Designing a minibinder against a hemerythrin-like protein

The target was a hemerythrin-like domain-containing protein from Candidatus Methylumidiphilus alinenensis, possibly just one domain of it. The site was a largely helical surface with an adjoining loop.

Target sequence: MFIWSDTFNTNIELVDLQHKNLFQLLNKLSLNIKQDNISYEDVNNSIKLLIHYTENHLRDEELLMMESRIDKRHLTKHRMEHNSFLYDVGLFSDITSSDDRRITRKATNLVRFITYWLIFHILGTDMLMSAQLTNIKAGMSPQQAFDMLKDHKIDPATVNLMLDAIINLWLDAKERCNQMEIKVTELQKTIESLQSKQEPSTINQSEDSALEMDWFIK

Starting binder, 88 residues: SLKRLLQELEQNRRLAHMLIELSDRSQDAEKPAKDEYFEQMTAFFKDMAEKVAKIKADPGTADYKRRAYDLAKAMAKLIEDFLAANAN

Modelled complex:
């Protein structure tokens, strides 16, 4: 559950409003998926709306930077962060197949990923964007505004928030890797059992390798 | 799924980069503990990039599943050690 604080204000009105709206959507979805009487159709629709709003928000930020002539060094890095994030969100969408009874778990993973990624992104890259926009509005060239970021430091309270976000992202990645290891171990035991029961003359080694590869590819 | 495992490892590499950038921009408060973990993350990042590239170059080896899980376990241990150093 995310609680907004003034630490997250970029002081760009549209950006702050959209950030607040994103966290409200994330908090609402997080509460709904914890309830006993969950509608899986409603959860899936809420995920689609969240992803659509997120994509529009990130596009609006990029348009703001381009219209304000933010230095290309920042714009390029900032857009790369957005693109990598949307790619990862797409991976979670593949996992949330409509026929899967595990949609609550997949929705939880997606909500956590977006929440912690946003915390880190807002307090890091978005604050650097805000600092540049402020200086450009005050008459500084975009290049000078970017060059001044080398001396921009993050205060300890903000560092702790960003560290917590990274740690939660890594804890969730660790759990996904543990689940993959469990699946591979179970598949290997099944393959070994089938191979020990069958006479060797009927088993193609490449088929066994393809079966293991298929589990990993999925 | 090798493709998905490589995607998870690449995401973890991006998270390590985020930590390095955070350290570079943080004020000097708990720097000794953060400096130790940032050195470990830099070394791990370089080693992970080499192993991911090797796995991508030879995806048909039976060994790649074990190597990918070893990388994931090493990352999990690093996260646990980081939490222990920064919990109090």
């Amino acid at each position: 559950m995310f609680i907004w604080s003034d630490t997250f204000n970029t002081n760009i009105e549209l950006v702050d409003l959209q950030h607040k709206n994103l966290f409200q959507l994330l908090n609402k979805l997080s509460l709904n998926i914890k309830q006993d009487n969950i509608s899986y159709e409603d959860v899936n629709n809420s995920i689609k709306l969240l992803i659509h709003y997120t994509e529009n928000h990130l596009r609006d930020e990029e348009l703001l930077m381009m219209e304000s002539r933010i230095d290309k060094r920042h714009l390029t890095k900032h857009r790369m962060e957005h693109n990598s994030f949307l790619y990862d969100v797409g991976l979670f969408s593949d996992i949330t197949s409509s026929d899967d009874r595990r949609i609550t778990r997949k929705a939880t993973n997606l909500v956590r990923f977006i929440t912690y990624w946003l915390i880190f992104h807002i307090l890091g890259t978005d604050m650097l964007m805000s600092a540049q926009l402020t200086n450009i509005k005050a008459g500084m060239s975009p290049q000078q505004a970017f060059d001044m970021l080398k001396d921009h430091k993050i205060d300890p309270a903000t560092v702790n928030l960003m560290l917590d976000a990274i740690i939660n992202l890594w804890l969730d990645a660790k759990e996904r890797c543990n689940q993959m290891e469990i699946k591979v171990t179970e598949l290997q035991k099944t393959i070994e059992s089938l191979q020990s029961k069958q006479e060797p003359s009927t088993i193609n080694q490449s088929e066994d390798s393809a079966l293991e590869m298929d589990w990993f590819i999925k | 799924s090798l493709k998905r495992l490589l995607q998870e490892l690449e995401q973890n590499r991006r998270l390590a980069h985020m930590l390095i950038e955070l350290s570079d921009r943080s004020q000097d408060a708990e720097k000794p503990a953060k400096d130790e973990y940032f050195e470990q993350m830099t070394a791990f990042f370089k080693d992970m990039a080499e192993k991911v590239a090797k796995i991508k170059a030879d995806p048909g080896t039976a060994d790649y599943k074990r190597r990918a899980y070893d990388l994931a376990k090493a990352m999990a241990k690093l996260i646990e050690d980081f939490l222990a150093a920064n919990a109090n």

All structures and binding effects described here were computed, not measured. Each variant was built on the baseline, the best design so far, and compared with it. Mutations always refer to the binder. The starting design could not be placed reliably on the target.

1. L5K with S26P was predicted to impair binding. It put a charge in helix 1 and a rigid proline in the following loop. Neither design had a dependable pose, so contacts could not explain the drop.

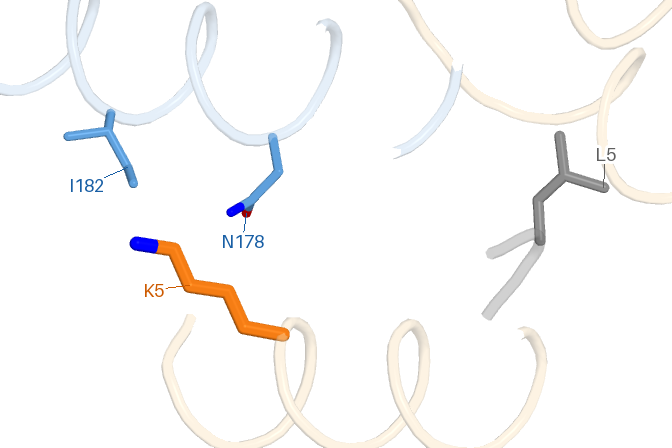
L5K near target N178 and I182, with the old binder laid onto the new pose; close-ups show old side chains gray, new ones orange and target residues blue. These views use one predicted model apiece and draw its polar contacts as dashes; a bond that most other predictions lack is treated as absent in the text.

2. With M18E and L22P, predicted binding was reduced. Two hydrophobic side chains left helix 1, and proline may have disrupted its backbone hydrogen bonds. Placement remained uncertain.

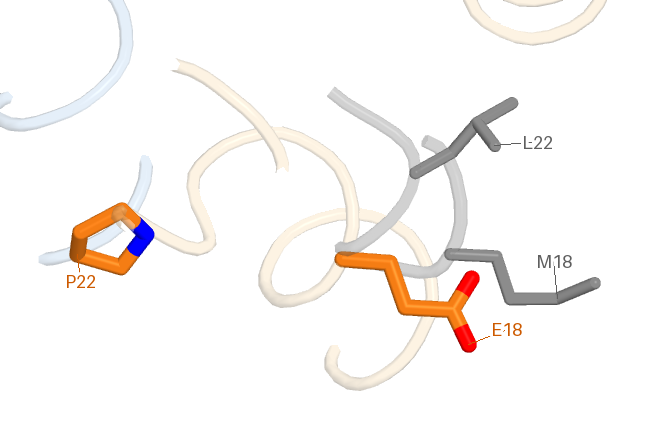
L22P and M18E, with the old binder overlaid and no target residue near enough to draw.

3. M18L plus Y69D was inferior by the score. A mild swap in helix 1 accompanied an aromatic-to-acid change in helix 3, and without a reliable pose neither could be singled out.

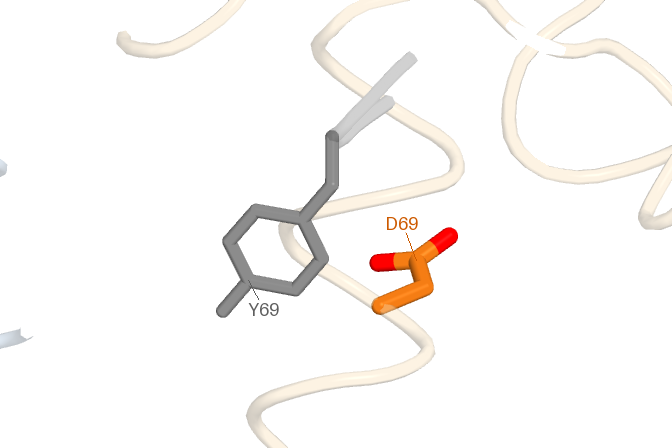
Y69D, with the old binder overlaid and no target residue nearby.

4. N12A with L15T was expected to reduce affinity. Helix 1 lost a hydrogen-bonding amide and traded leucine for a smaller, polar residue. No trustworthy contacts were available to explain the result.

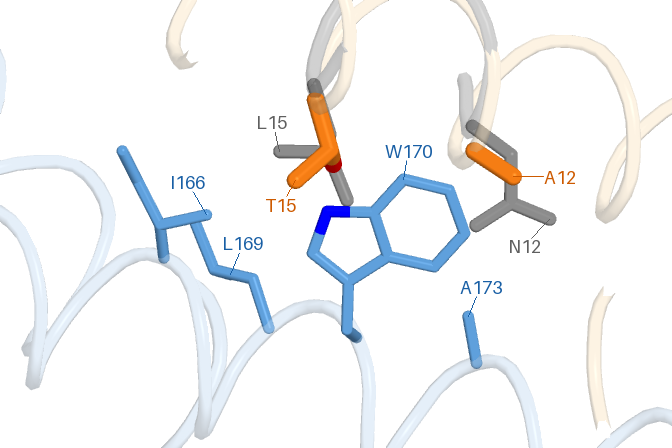
L15T and N12A beside target I166, L169, W170 and A173.

5. L15S and L19R together were predicted to impair binding. Replacing two leucines one turn apart may have eroded a hydrophobic face of helix 1, though the pose stayed unresolved.

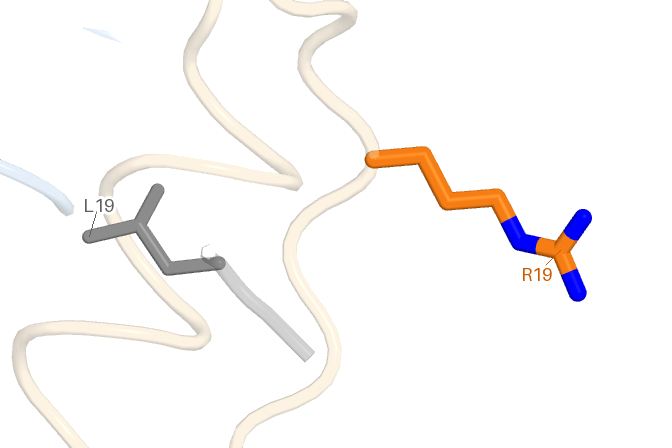
L19R, with the old binder overlaid and no target residue in range.

6. After S26V and R66Y, predicted binding was essentially unchanged. These less polar residues, in the loop and helix 3, did not settle the pose, and the baseline stayed.

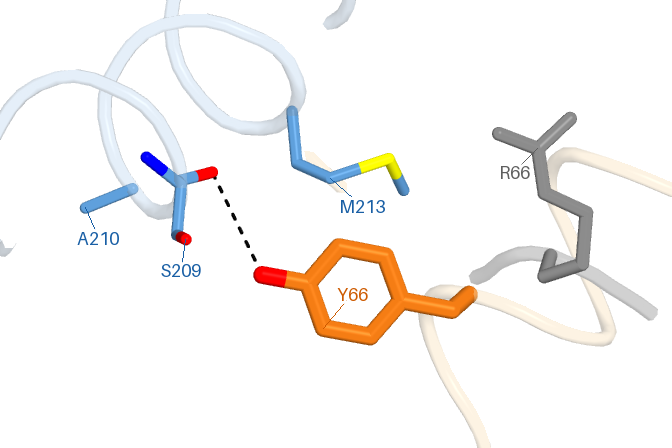
R66Y near target S209, A210 and M213, with the old binder overlaid.

7. E21F with K65R was about level by the score. Helix 1 exchanged an acid for an aromatic ring, while helix 3 kept its positive charge. Placement was still doubtful, and neither mutation was kept.

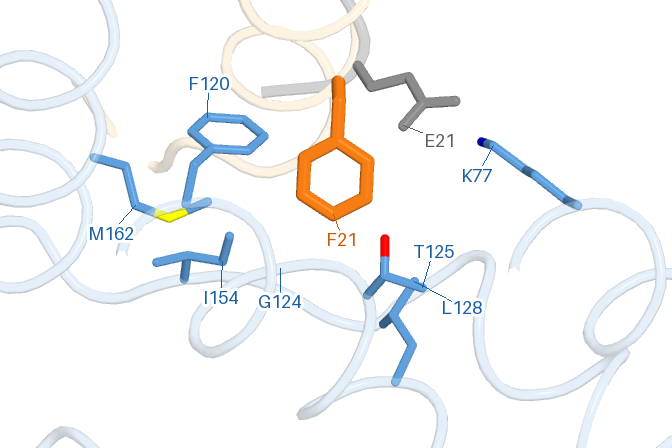
E21F among target residues including K77, F120, L128 and M162.

8. For S1F with S26Y, predicted binding was reduced. Aromatic rings replaced serines at the N-terminus and in the loop, but with no reliable pose the cause was unclear.

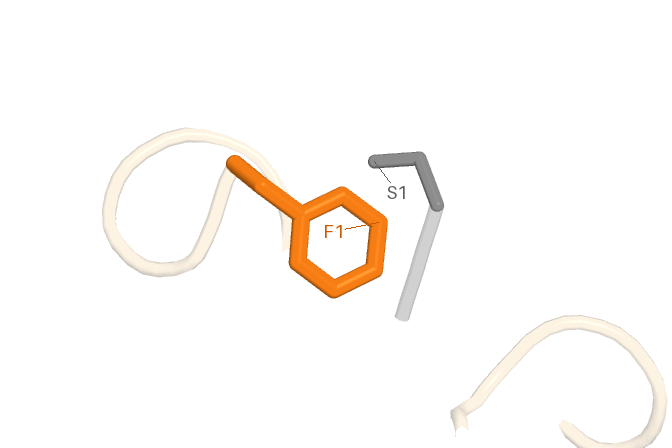
S1F, with the old binder overlaid and no target residue close by.

9. S23Y with I79L was predicted to improve binding greatly, and became the baseline. The binder now took a defined pose, yet neither Y23 in helix 1 nor L79 in helix 3 touched the target consistently. One or both may have acted indirectly, through the packing of the binder's own helices.

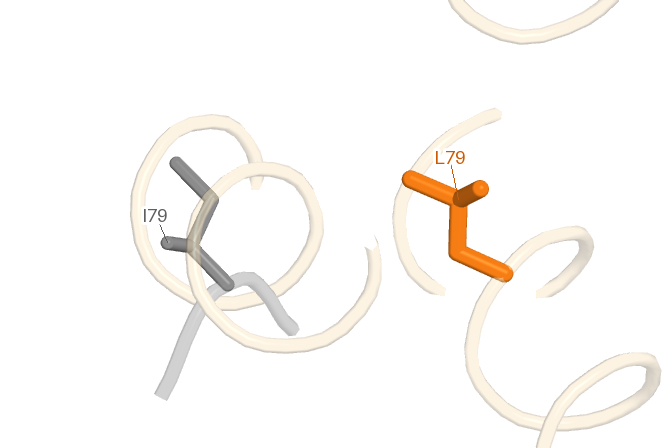
I79L, with the old binder overlaid and no target residue near enough to show.

10. S1V with L2K was far inferior by the score. Binder S1 had rested against target F216, and L2 had grazed W215. V1 only brushed target L187 and K218, while K2 found no stable partner. The pose shifted: binder L5 gained packing against target M180, but binder K51 lost its salt bridge to target E181. The cost may have come partly from that displacement.

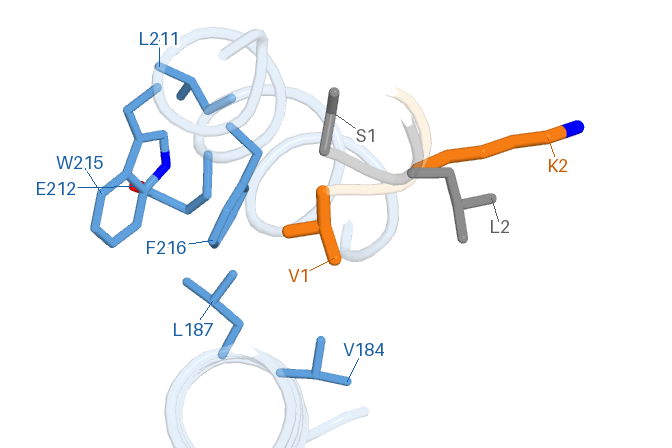
S1V and L2K near target residues including V184, L187, W215 and F216.

11. L22R with K56L was expected to reduce affinity sharply. Binder L22 had nestled among target F120, V159, M162 and L163, whereas K56, in a loop, had no lasting contact. The variant could no longer be placed reliably. Forcing a charge into that hydrophobic patch was the likelier cause, although it was not tested alone.

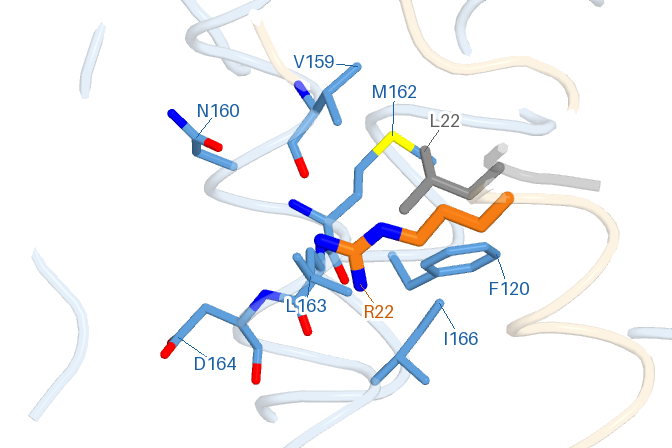
L22R near target F120, V159, M162 and L163, with the variant laid onto the earlier pose.

12. With R4G and Q11N, predicted binding was greatly reduced. Binder R4 had lain against target M180, which glycine scarcely reached. Binder Q11 had hydrogen-bonded to target R176; asparagine, one carbon shorter, only skimmed D88 and R176. The pose moved, and binder S26 lost its packing against target V159. Both positions seemed to need reach, and glycine may also have loosened the helix.

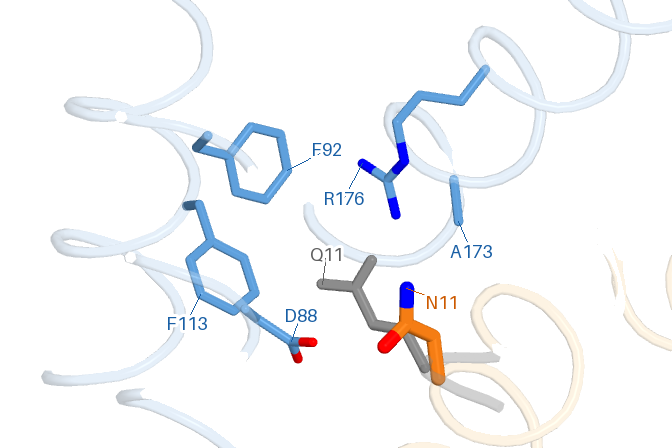
Q11N with target D88, F92, F113, A173 and R176.

13. N12T plus K34I was predicted to impair binding severely. Binder N12 had lightly touched target W170, A173 and C177, and K34, in helix 2, had leaned on L163. In the variant's different pose, T12 met target I166 and I34 had no steady partner. Both new residues branch at the beta carbon, which helices tolerate less well, and this may have contributed.

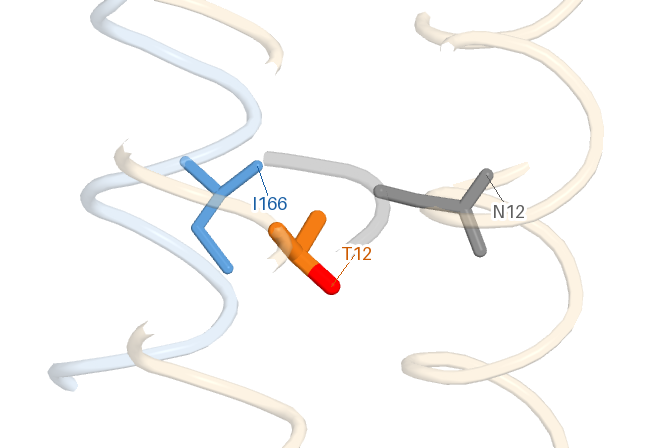
N12T near target I166, with the old binder overlaid.

14. S26A with A33V was expected to enhance affinity, and became the baseline. Binder A26 kept serine's packing against target V159, while V33, in helix 2, just reached target L163, which alanine had not steadily touched. Elsewhere, binder L5 gained packing against target M180 and E181, as did L9 against C177. Binder E8 lost packing against target R176 and M180, as did K34 against L163. Small nonpolar side chains plausibly suited this hydrophobic edge, but neither mutation could be credited alone.

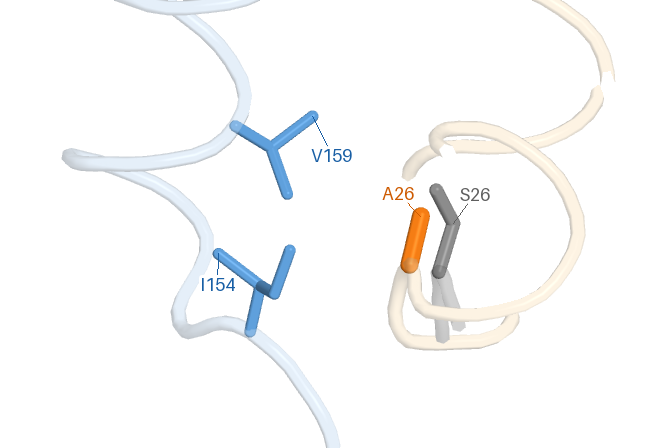
S26A beside target I154 and V159.

15. L15I with E30G was far inferior by the score. Binder L15 had fitted against target I166, L169 and W170, and E30, in helix 2, against V159. The pose changed, and neither replacement held a contact. Leucine's shape may have mattered, since threonine and serine had also appeared in poorer variants, but each came with a second mutation.

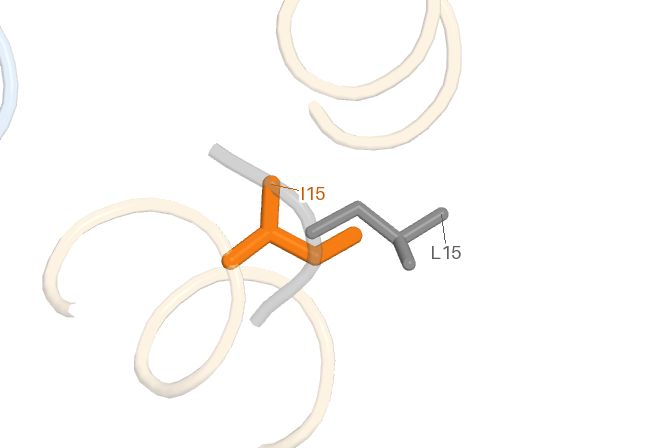
L15I, with the old binder overlaid and no target residue within reach.

The best design was variant 14, carrying S23Y, I79L, S26A and A33V. Its predicted binding was far better than that of the start, and its interface was modelled with confidence.

Final sequence: SLKRLLQELEQNRRLAHMLIELYDRAQDAEKPVKDEYFEQMTAFFKDMAEKVAKIKADPGTADYKRRAYDLAKAMAKLLEDFLAANAN

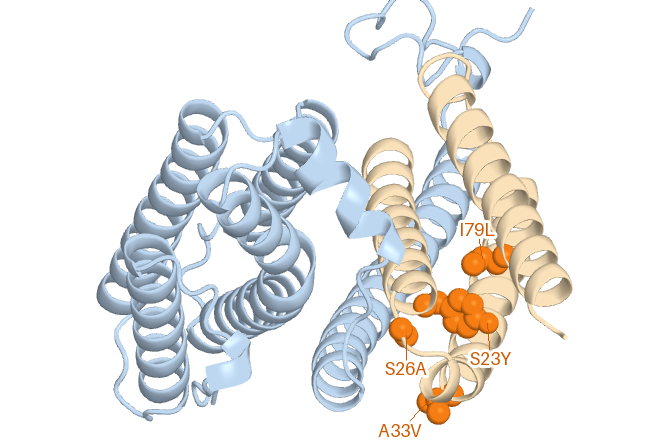
The final complex, with the target pale blue, the binder pale orange and the mutated side chains as orange spheres.

The predictions favored a hydrophobic face on helix 1. Binder L15, M18, L19 and L22 covered the target patch formed by F120, V159, M162, L163, I166, L169 and W170, with a small A26 against V159. Binder L2, L5 and L9 extended that face toward target V184, M180 and C177. From helix 2, bulky Y37, M41, F44 and M48 lined the target stretch from I167 to E181.

Around this core, the models favored polar side chains long enough to reach their partners. Binder Q7 hydrogen-bonded to target Y87, Q11 to D88 and R176, N12 to W170, and R25 to the backbone of L149 and H152. Salt bridges joined binder E8, R14, E21 and K56 to target R176, D88, K77 and E192, respectively, although E21 also lay near the like-charged target E81.

Subject to the caveat that every mutation was tested in a pair, the predictions favored retaining Y23 and L79 despite their lack of steady target contact. They argued against charge or proline on the hydrophobic face, shorter side chains at binder positions 4 and 11, beta-branched residues at 12 and 15, and glycine in the contacting helices.